# Varying a minibinder against a bacterial thiolase

The target is bacterial 3-hydroxy-5-phosphonooxypentane-2,4-dione thiolase.

Target sequence: MAVQVFIGGEHESRSIQNLNTLIDAGLQYGIPVLGVTAVGKEMTRDARYFGLATRIIAEFGAQMVKTYFIEEGFERVVAACPVPIIMAGGKKLPVGEALTMAYKAIDQGAAGVDMGRNIFQRQDPVAMIRAVRGVVHDGLTPDQAAAVYAELSGGAED

Starting binder: DSILIIDFERKSKNGDDRYDITLITRDGDVESVIIFPWRTSNSSSSDDEVRRFMEDIAENALN

A model of the two together, with the target as the first chain:
């Protein structure tokens, strides 16, 4: 079960109420909850916001928190969060850049990744899944994972 | 939400069990893959308890 939470701005109070309601239902029925940080159009995507948002979601009882990778401060966001962080993949990037982002997130303490467009908007999504699994589970570098994608996909370029 | 495919692999290392988990989810027209390791607590959790926990996650994604 996944729920978006907005910290700061006009949707904060309602989104926190939604999280509380789902956590209460989850505890009642034994259903684990994944909290997801949400960024509105007016929100800044920086370590201060994500550090606050992920910590609040975790303190309300979510067992995992999904948030975006950021180039500065991501390690601090992960370190401040008492539950596992899953990196959200965001918009589609070139294969090498997507694998580098996943690698950086894992190296900086994320437990895993959640990728949609970076997987399913490829010519060979299965090959990309294998490459990303290599980064997350096997510690492959971005170059090693890109080689996995190239080998399995027959050299497809996205 | 639904889970289309669940794949997990048990690995034992120094007495610790780790599960390499891959979930494929769909929320409307949006598809996603979630890839993460999961460790049981250091308690005496069995494979059946871990499987039940993963099945609960899968059922929640289906609803």
């Amino acid at each position: 079960m996944a729920v978006q939470v907005f910290i700061g701005g006009e949707h904060e109070s309602r989104s926190i109420q939604n999280l509380n309601t789902l956590i209460d239902a989850g505890l009642q029925y034994g259903i684990p909850v994944l909290g997801v940080t949400a960024v509105g159009k007016e929100m800044t995507r920086d370590a201060r916001y994500f550090g606050l948002a992920t910590r609040i979601i975790a303190e309300f009882g979510a067992q995992m928190v999904k948030t975006y990778f950021i180039e500065e401060g991501f390690e601090r966001v992960v370190a401040a969060c008492p539950v596992p962080i899953i990196m959200a993949g965001g918009k589609k990037l070139p294969v090498g850049e997507a694998l580098t982002m996943a690698y950086k997130a894992i190296d900086q303490g994320a437990a895993g990744v959640d990728m949609g467009r970076n997987i399913f908007q490829r010519q060979d999504p299965v090959a990309m899944i294998r490459a990303v699994r290599g980064v997350v589970h096997d510690g492959l570098t971005p170059d090693q994972a890109a080689a996995v994608y190239a080998e399995l996909s027959g050299g497809a370029e996205d | 939400d639904s889970i289309l495919i669940i794949d997990f692999e048990r690995k034992s290392k120094n007495g610790d069990d780790r599960y390499d988990i891959t979930l494929i989810t769909r929320d409307g027209d949006v598809e996603s893959v979630i890839i993460f390791p999961w460790r049981t607590s250091n308690s005496s959790s069995s494979d059946d308890e871990v499987r039940r926990f993963m099945e609960d996650i899968a059922e929640n994604a289906l609803n």

Every complex described here is a computer model, and every binding outcome is a prediction rather than a measurement.

## The binder's second and third strands

The starting design is the baseline for a variant combining D20S and V33F. Binder D20 hydrogen-bonds to and rests against target H137, while binder V33 pairs its backbone with target M115 and nestles among target I119, F120 and I129. The modelled interface deteriorates, and no reliable binding arrangement emerges. Phenylalanine may overfill the valine's space, or serine may be too short to replace the aspartate.

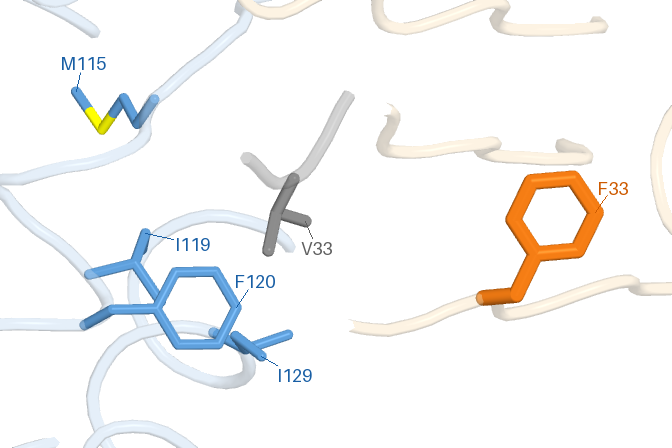
V33F laid onto the earlier pose, with the old side chain gray, the new one orange, and target M115, I119, F120 and I129 blue. In every panel, a dashed line is a polar contact in that particular model; a bond that most other predictions lack is treated as absent in the text.

I24F enlarges a binder residue that only grazes target F120 and I129. The modelled interface is essentially unchanged in quality. The new ring does lie against target F120, but that contact apparently adds little, and the baseline keeps isoleucine.

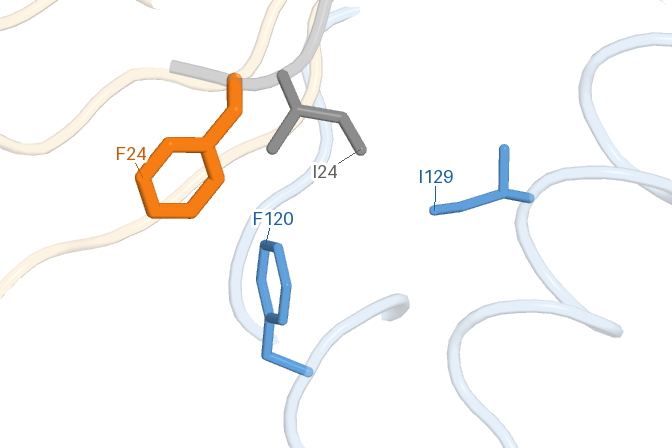
I24F beside target F120 and I129.

Next come F36Y and D56W. Binder F36 sits against target M64 and I86, whereas D56, in the binder's helix, has no lasting contact. This variant is expected to be a weaker binder, and its placement is uncertain. Tyrosine's hydroxyl could be costly to bury against those nonpolar side chains, though the bulky tryptophan may also be responsible.

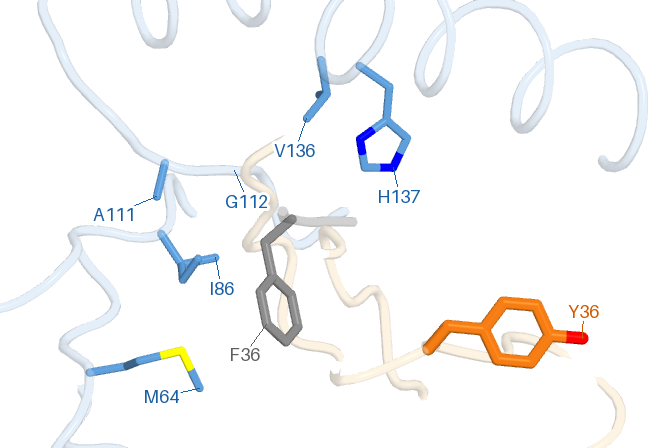
F36Y laid onto the earlier pose, with target residues including M64 and I86.

F36T changes the same contact with target M64 and I86, this time alongside D7W at a binder position with no regular partner. Again the modelled interface deteriorates, leaving no dependable pose. Threonine is much smaller than phenylalanine and, like tyrosine, carries a hydroxyl. Together the two variants suggest a preference for a large, wholly nonpolar side chain, although neither tests position 36 alone.

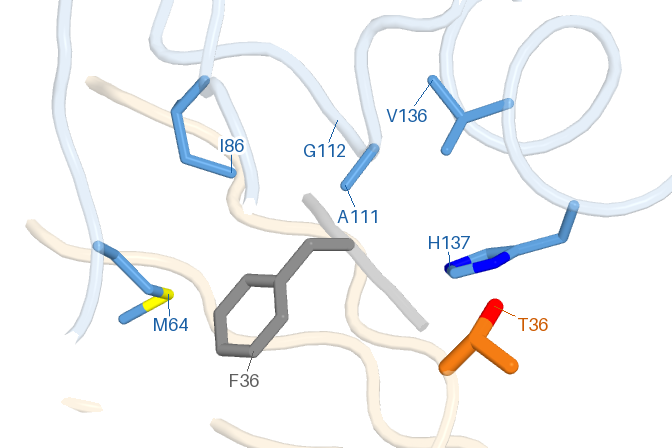
F36T laid onto the earlier pose, with target residues including M64 and I86.

R18K swaps one positive residue for another where the binder just brushes target H137. The modelled interface holds level, and the baseline stays. Lysine makes no persistent contact, so the arginine's light touch probably contributes little at this stage.

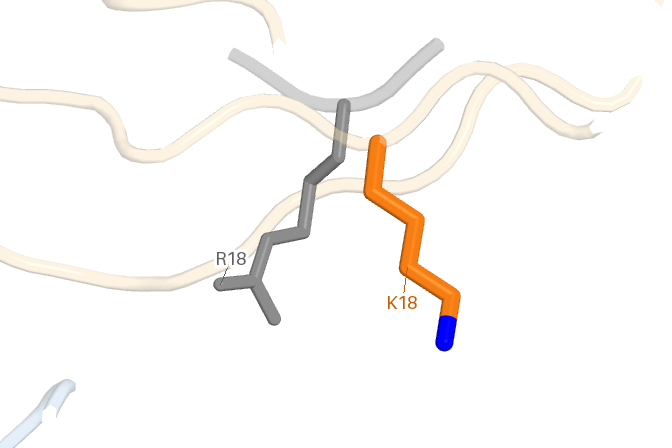
R18K, with the old binder laid onto the new pose and no target residue near enough to draw.

P37I alters the binder's third strand where proline skims target A111, V136 and H137. The modelled interface improves, and this variant becomes the baseline. I37 forms a backbone-to-backbone hydrogen bond with target A111 and settles against target V136 and H137. Binder R18 and F36 also gain hydrogen bonds to H137. Proline lacks the amide hydrogen that strands use for pairing, so replacing it probably lets the pairing extend, while isoleucine adds nonpolar surface.

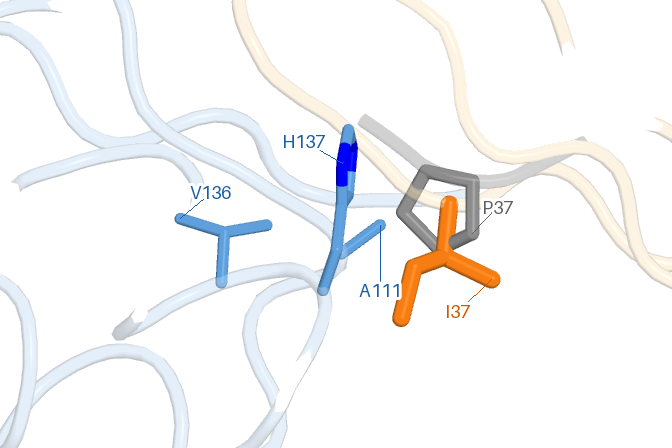
P37I with target A111, V136 and H137.

## Polar groups beside the strand pairing

T25I and S32E arrive together. Binder T25 has no stable target contact, and S32 hydrogen-bonds to target D114. The variant is expected to be a stronger binder, so both mutations carry forward. I25 still has no consistent partner, but E32 forms a salt bridge with target K66, despite lying near the similarly charged D114. Elsewhere, binder R26 meets target F120, binder D56 meets target P32, and binder N60 hydrogen-bonds to the backbone of target M1. The salt bridge is a plausible source of the gain, but its effect is not isolated.

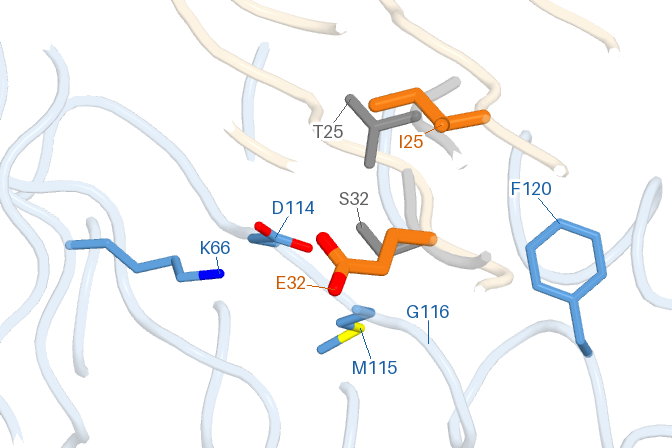
S32E and T25I, with target residues including K66, D114 and F120.

E32Y replaces that partner of target K66, and the accompanying A61T changes a binder residue in faint contact with target A2 and L34. The modelled interface deteriorates sharply, with no credible docking. Tyrosine cannot make the salt bridge, and its ring may fit poorly where serine and glutamate both fit. The branched threonine could also disturb the binder's helix.

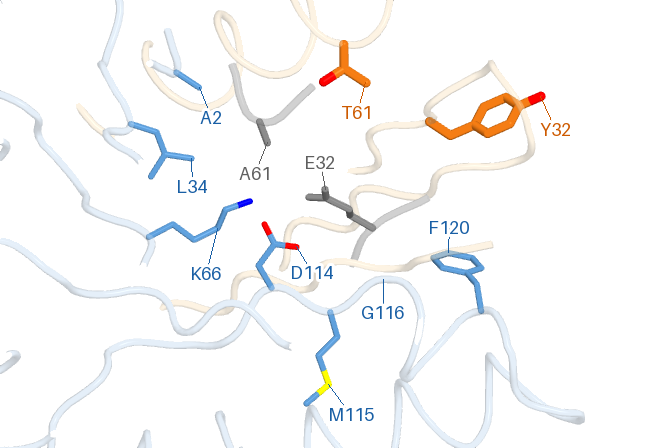
E32Y and A61T laid onto the earlier pose, with target residues including A2, L34, K66 and D114.

I21T mutates a residue in the binder's second strand whose backbone hydrogen-bonds to target H137. The modelled interface improves greatly, making this the new baseline. T21 keeps the same bond, and the contact changes occur in the binder's helix: F53 and D56 now lie against target V33, while D56 and N60 lose contacts with target P32. A smaller side chain may let the helix settle differently, but the local contacts do not explain so large a gain.

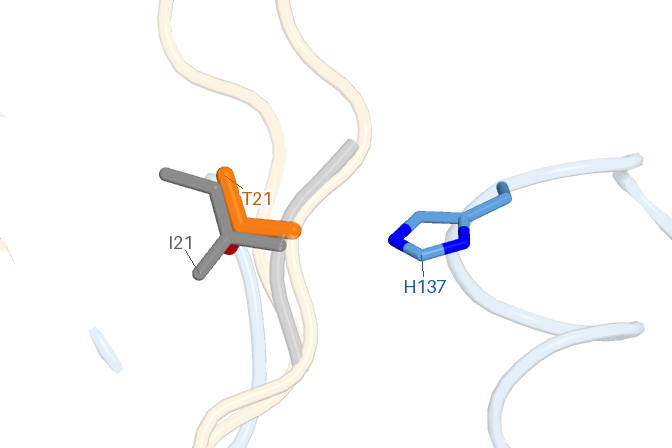
I21T beside target H137.

The next variant pairs I25V with V33H. Binder I25 now lightly touches target F120, and binder V33 still pairs with target M115 amid target I119, F120 and I129. A much weaker binder is expected, and the model finds no trustworthy pose. Histidine is bulkier and more polar than valine. Along with V33F, this suggests that the site disfavors rings, though both came with another mutation.

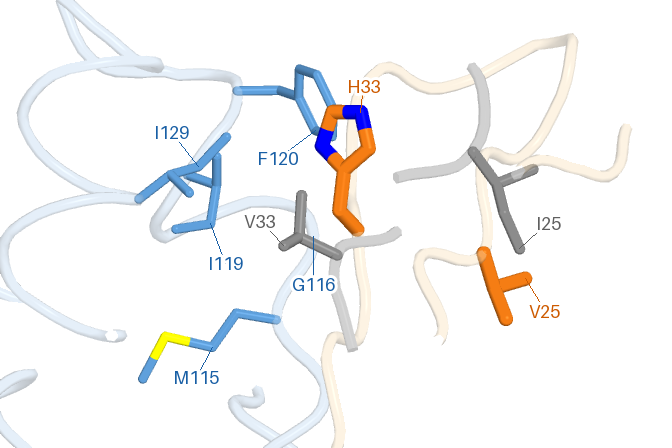
V33H and I25V laid onto the earlier pose, with target residues including M115, I119, F120 and I129.

## The binder's helix, loops and outlying strand positions

W38K and D56N change binder residues that lean on target M64 and target V33, respectively. The modelled interface improves, and both enter the baseline. K38 has no sustained contact, while N56 stays against target V33. Binder E32 now packs against target D114, and binder I57 leaves target M64. Removing a charge beside a nonpolar valine may help, and the tryptophan's contact appears dispensable, but the two effects cannot be separated.

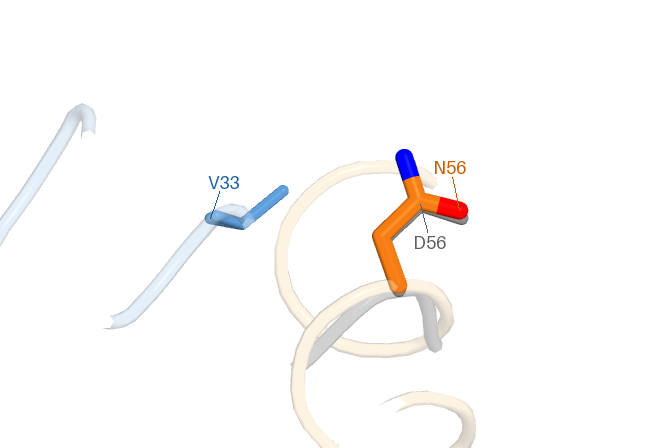
D56N beside target V33.

N42A, in a binder loop with no enduring target contact, is combined with F53L, where the binder's ring covers target V33, Q63 and M64. The modelled interface deteriorates severely. A42 finds no partner, and L53 touches target P32 instead of the original patch. Binder N56 and I57 lose target V33, and E32 loses its packing against target D114. Leucine may be too small to hold the helix in place.

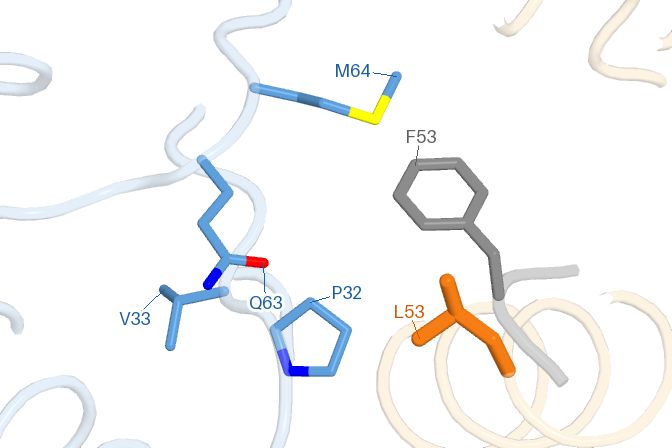
F53L with target P32, V33, Q63 and M64.

D29E lengthens another binder loop residue that lacks a fixed partner, and F53L again replaces the ring lying on target V33, Q63 and M64. This variant is expected to be a far weaker binder, and it has no well-defined position on the target. Since D29E preserves the charge and is chemically mild, losing the ring seems the likelier cause.

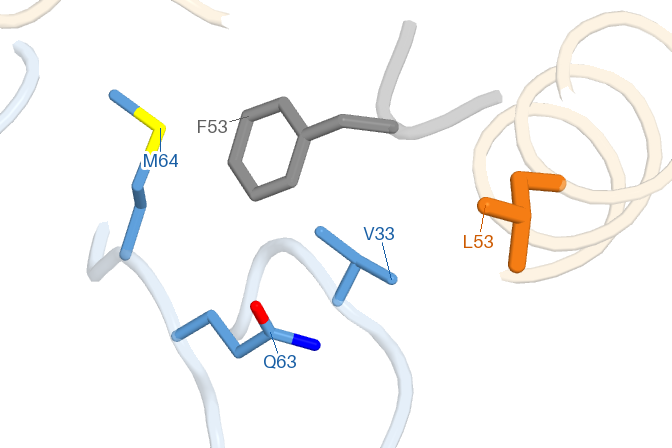
F53L laid onto the earlier pose, with target V33, Q63 and M64.

R26K, on its own, changes the binder arginine that lies against target F120. The modelled interface deteriorates drastically, and the placement becomes unreliable. Both residues are positive, so charge alone appears insufficient. Arginine's flat guanidinium group can stack on an aromatic ring, which lysine's compact amino group may be unable to mimic.

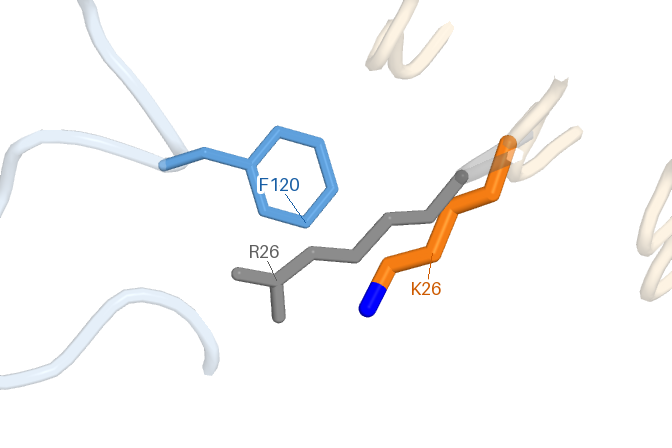
R26K beside target F120.

G15P changes a binder loop residue with no regular target contact, together with F53L at the patch of target V33, Q63 and M64. The variant is expected to be a much weaker binder, with no convincing pose. Proline restricts a backbone that glycine leaves flexible, so loop strain may add to the loss of the ring.

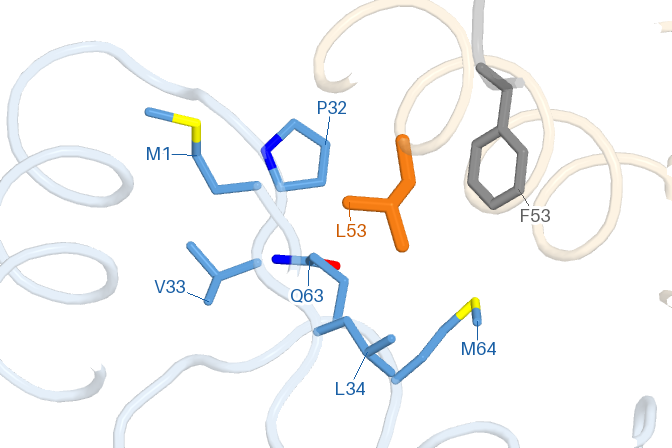
F53L with target residues including P32, V33, Q63 and M64.

D17I places a nonpolar side chain in the binder's second strand, where the aspartate has no lasting hold on the target. The modelled interface deteriorates steeply, and no secure arrangement is found. Target contacts offer no explanation. The aspartate may instead support the binder's own shape near the adjoining loop.

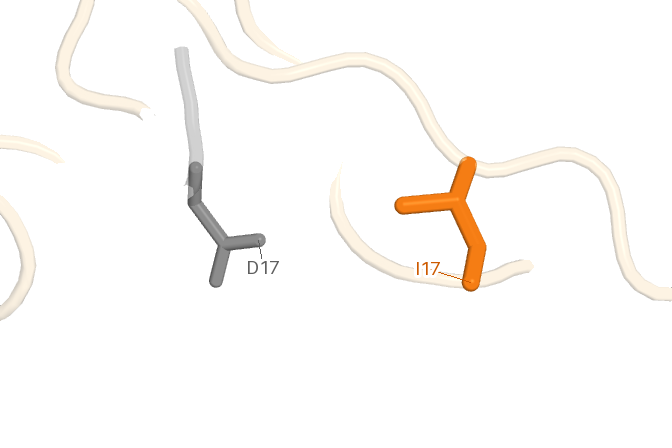
D17I laid onto the earlier pose, with no target residue near enough to draw.

N14G alters a binder loop position without a stable partner, while F53L replaces the ring on target V33, Q63 and M64. Once more, a far weaker binder is expected. Neither G14 nor L53 keeps a consistent contact. Binder N56 moves from target V33 to target P32, I57 also leaves target V33, and E32 stops packing against target D114. F53L is never tested alone, but its poor showing with four different companions points strongly to the phenylalanine.

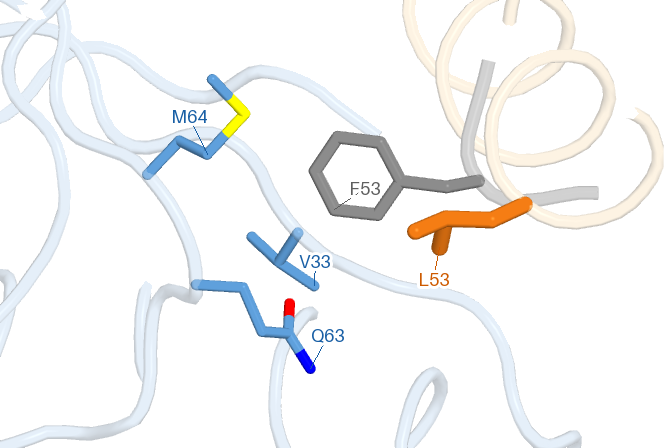
F53L with target V33, Q63 and M64.

## The whole interface

The best design carries I21T, T25I, S32E, P37I, W38K and D56N. It is expected to be a far stronger binder than the starting design, and its interface is modelled with confidence.

Best design: DSILIIDFERKSKNGDDRYDTTLIIRDGDVEEVIIFIKRTSNSSSSDDEVRRFMENIAENALN

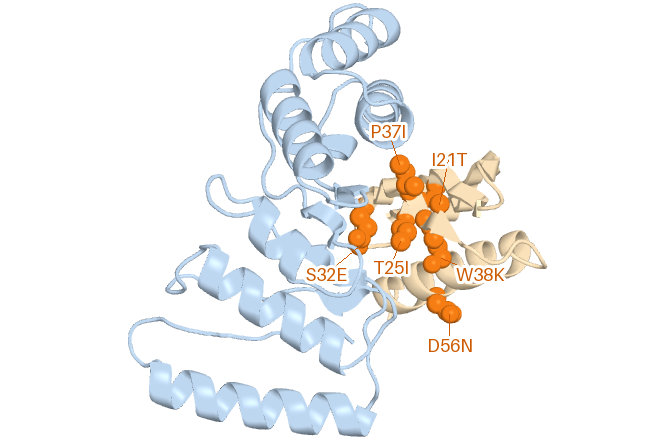
The final complex, with the target pale blue, the binder pale orange, and side chains that differ from the start as orange spheres.

The predictions favor a binder that lays a strand alongside the target's, with binder V33, I35 and I37 pairing through their backbones with target M115, V113 and A111. These positions suit branched aliphatic side chains. Binder V33 fits among target I119, F120 and I129, I35 covers target V132, R133, V136 and H137, and I37 adds to the packing on H137. Between them, binder F36 supplies a nonpolar ring for target M64 and I86.

Around this core, the models favor arginine at binder position 26 against target F120, and phenylalanine at 53 against target V33, Q63 and M64. Glutamate at 32, facing target K66, and neutral asparagine at 56 also appear suitable, although each arrived with another mutation. Binder D7 and T22 provide polar partners for target R133. Threonine at 21 and aspartate at 17 are preferred to isoleucine, for reasons the contacts leave open.

The clearest things to avoid, according to the predictions, are proline at binder position 37, lysine at 26 and isoleucine at 17 or 21. Evidence from paired mutations also argues against leucine at 53 and, more tentatively, rings at 32 or 33 and hydroxyl-bearing side chains at 36.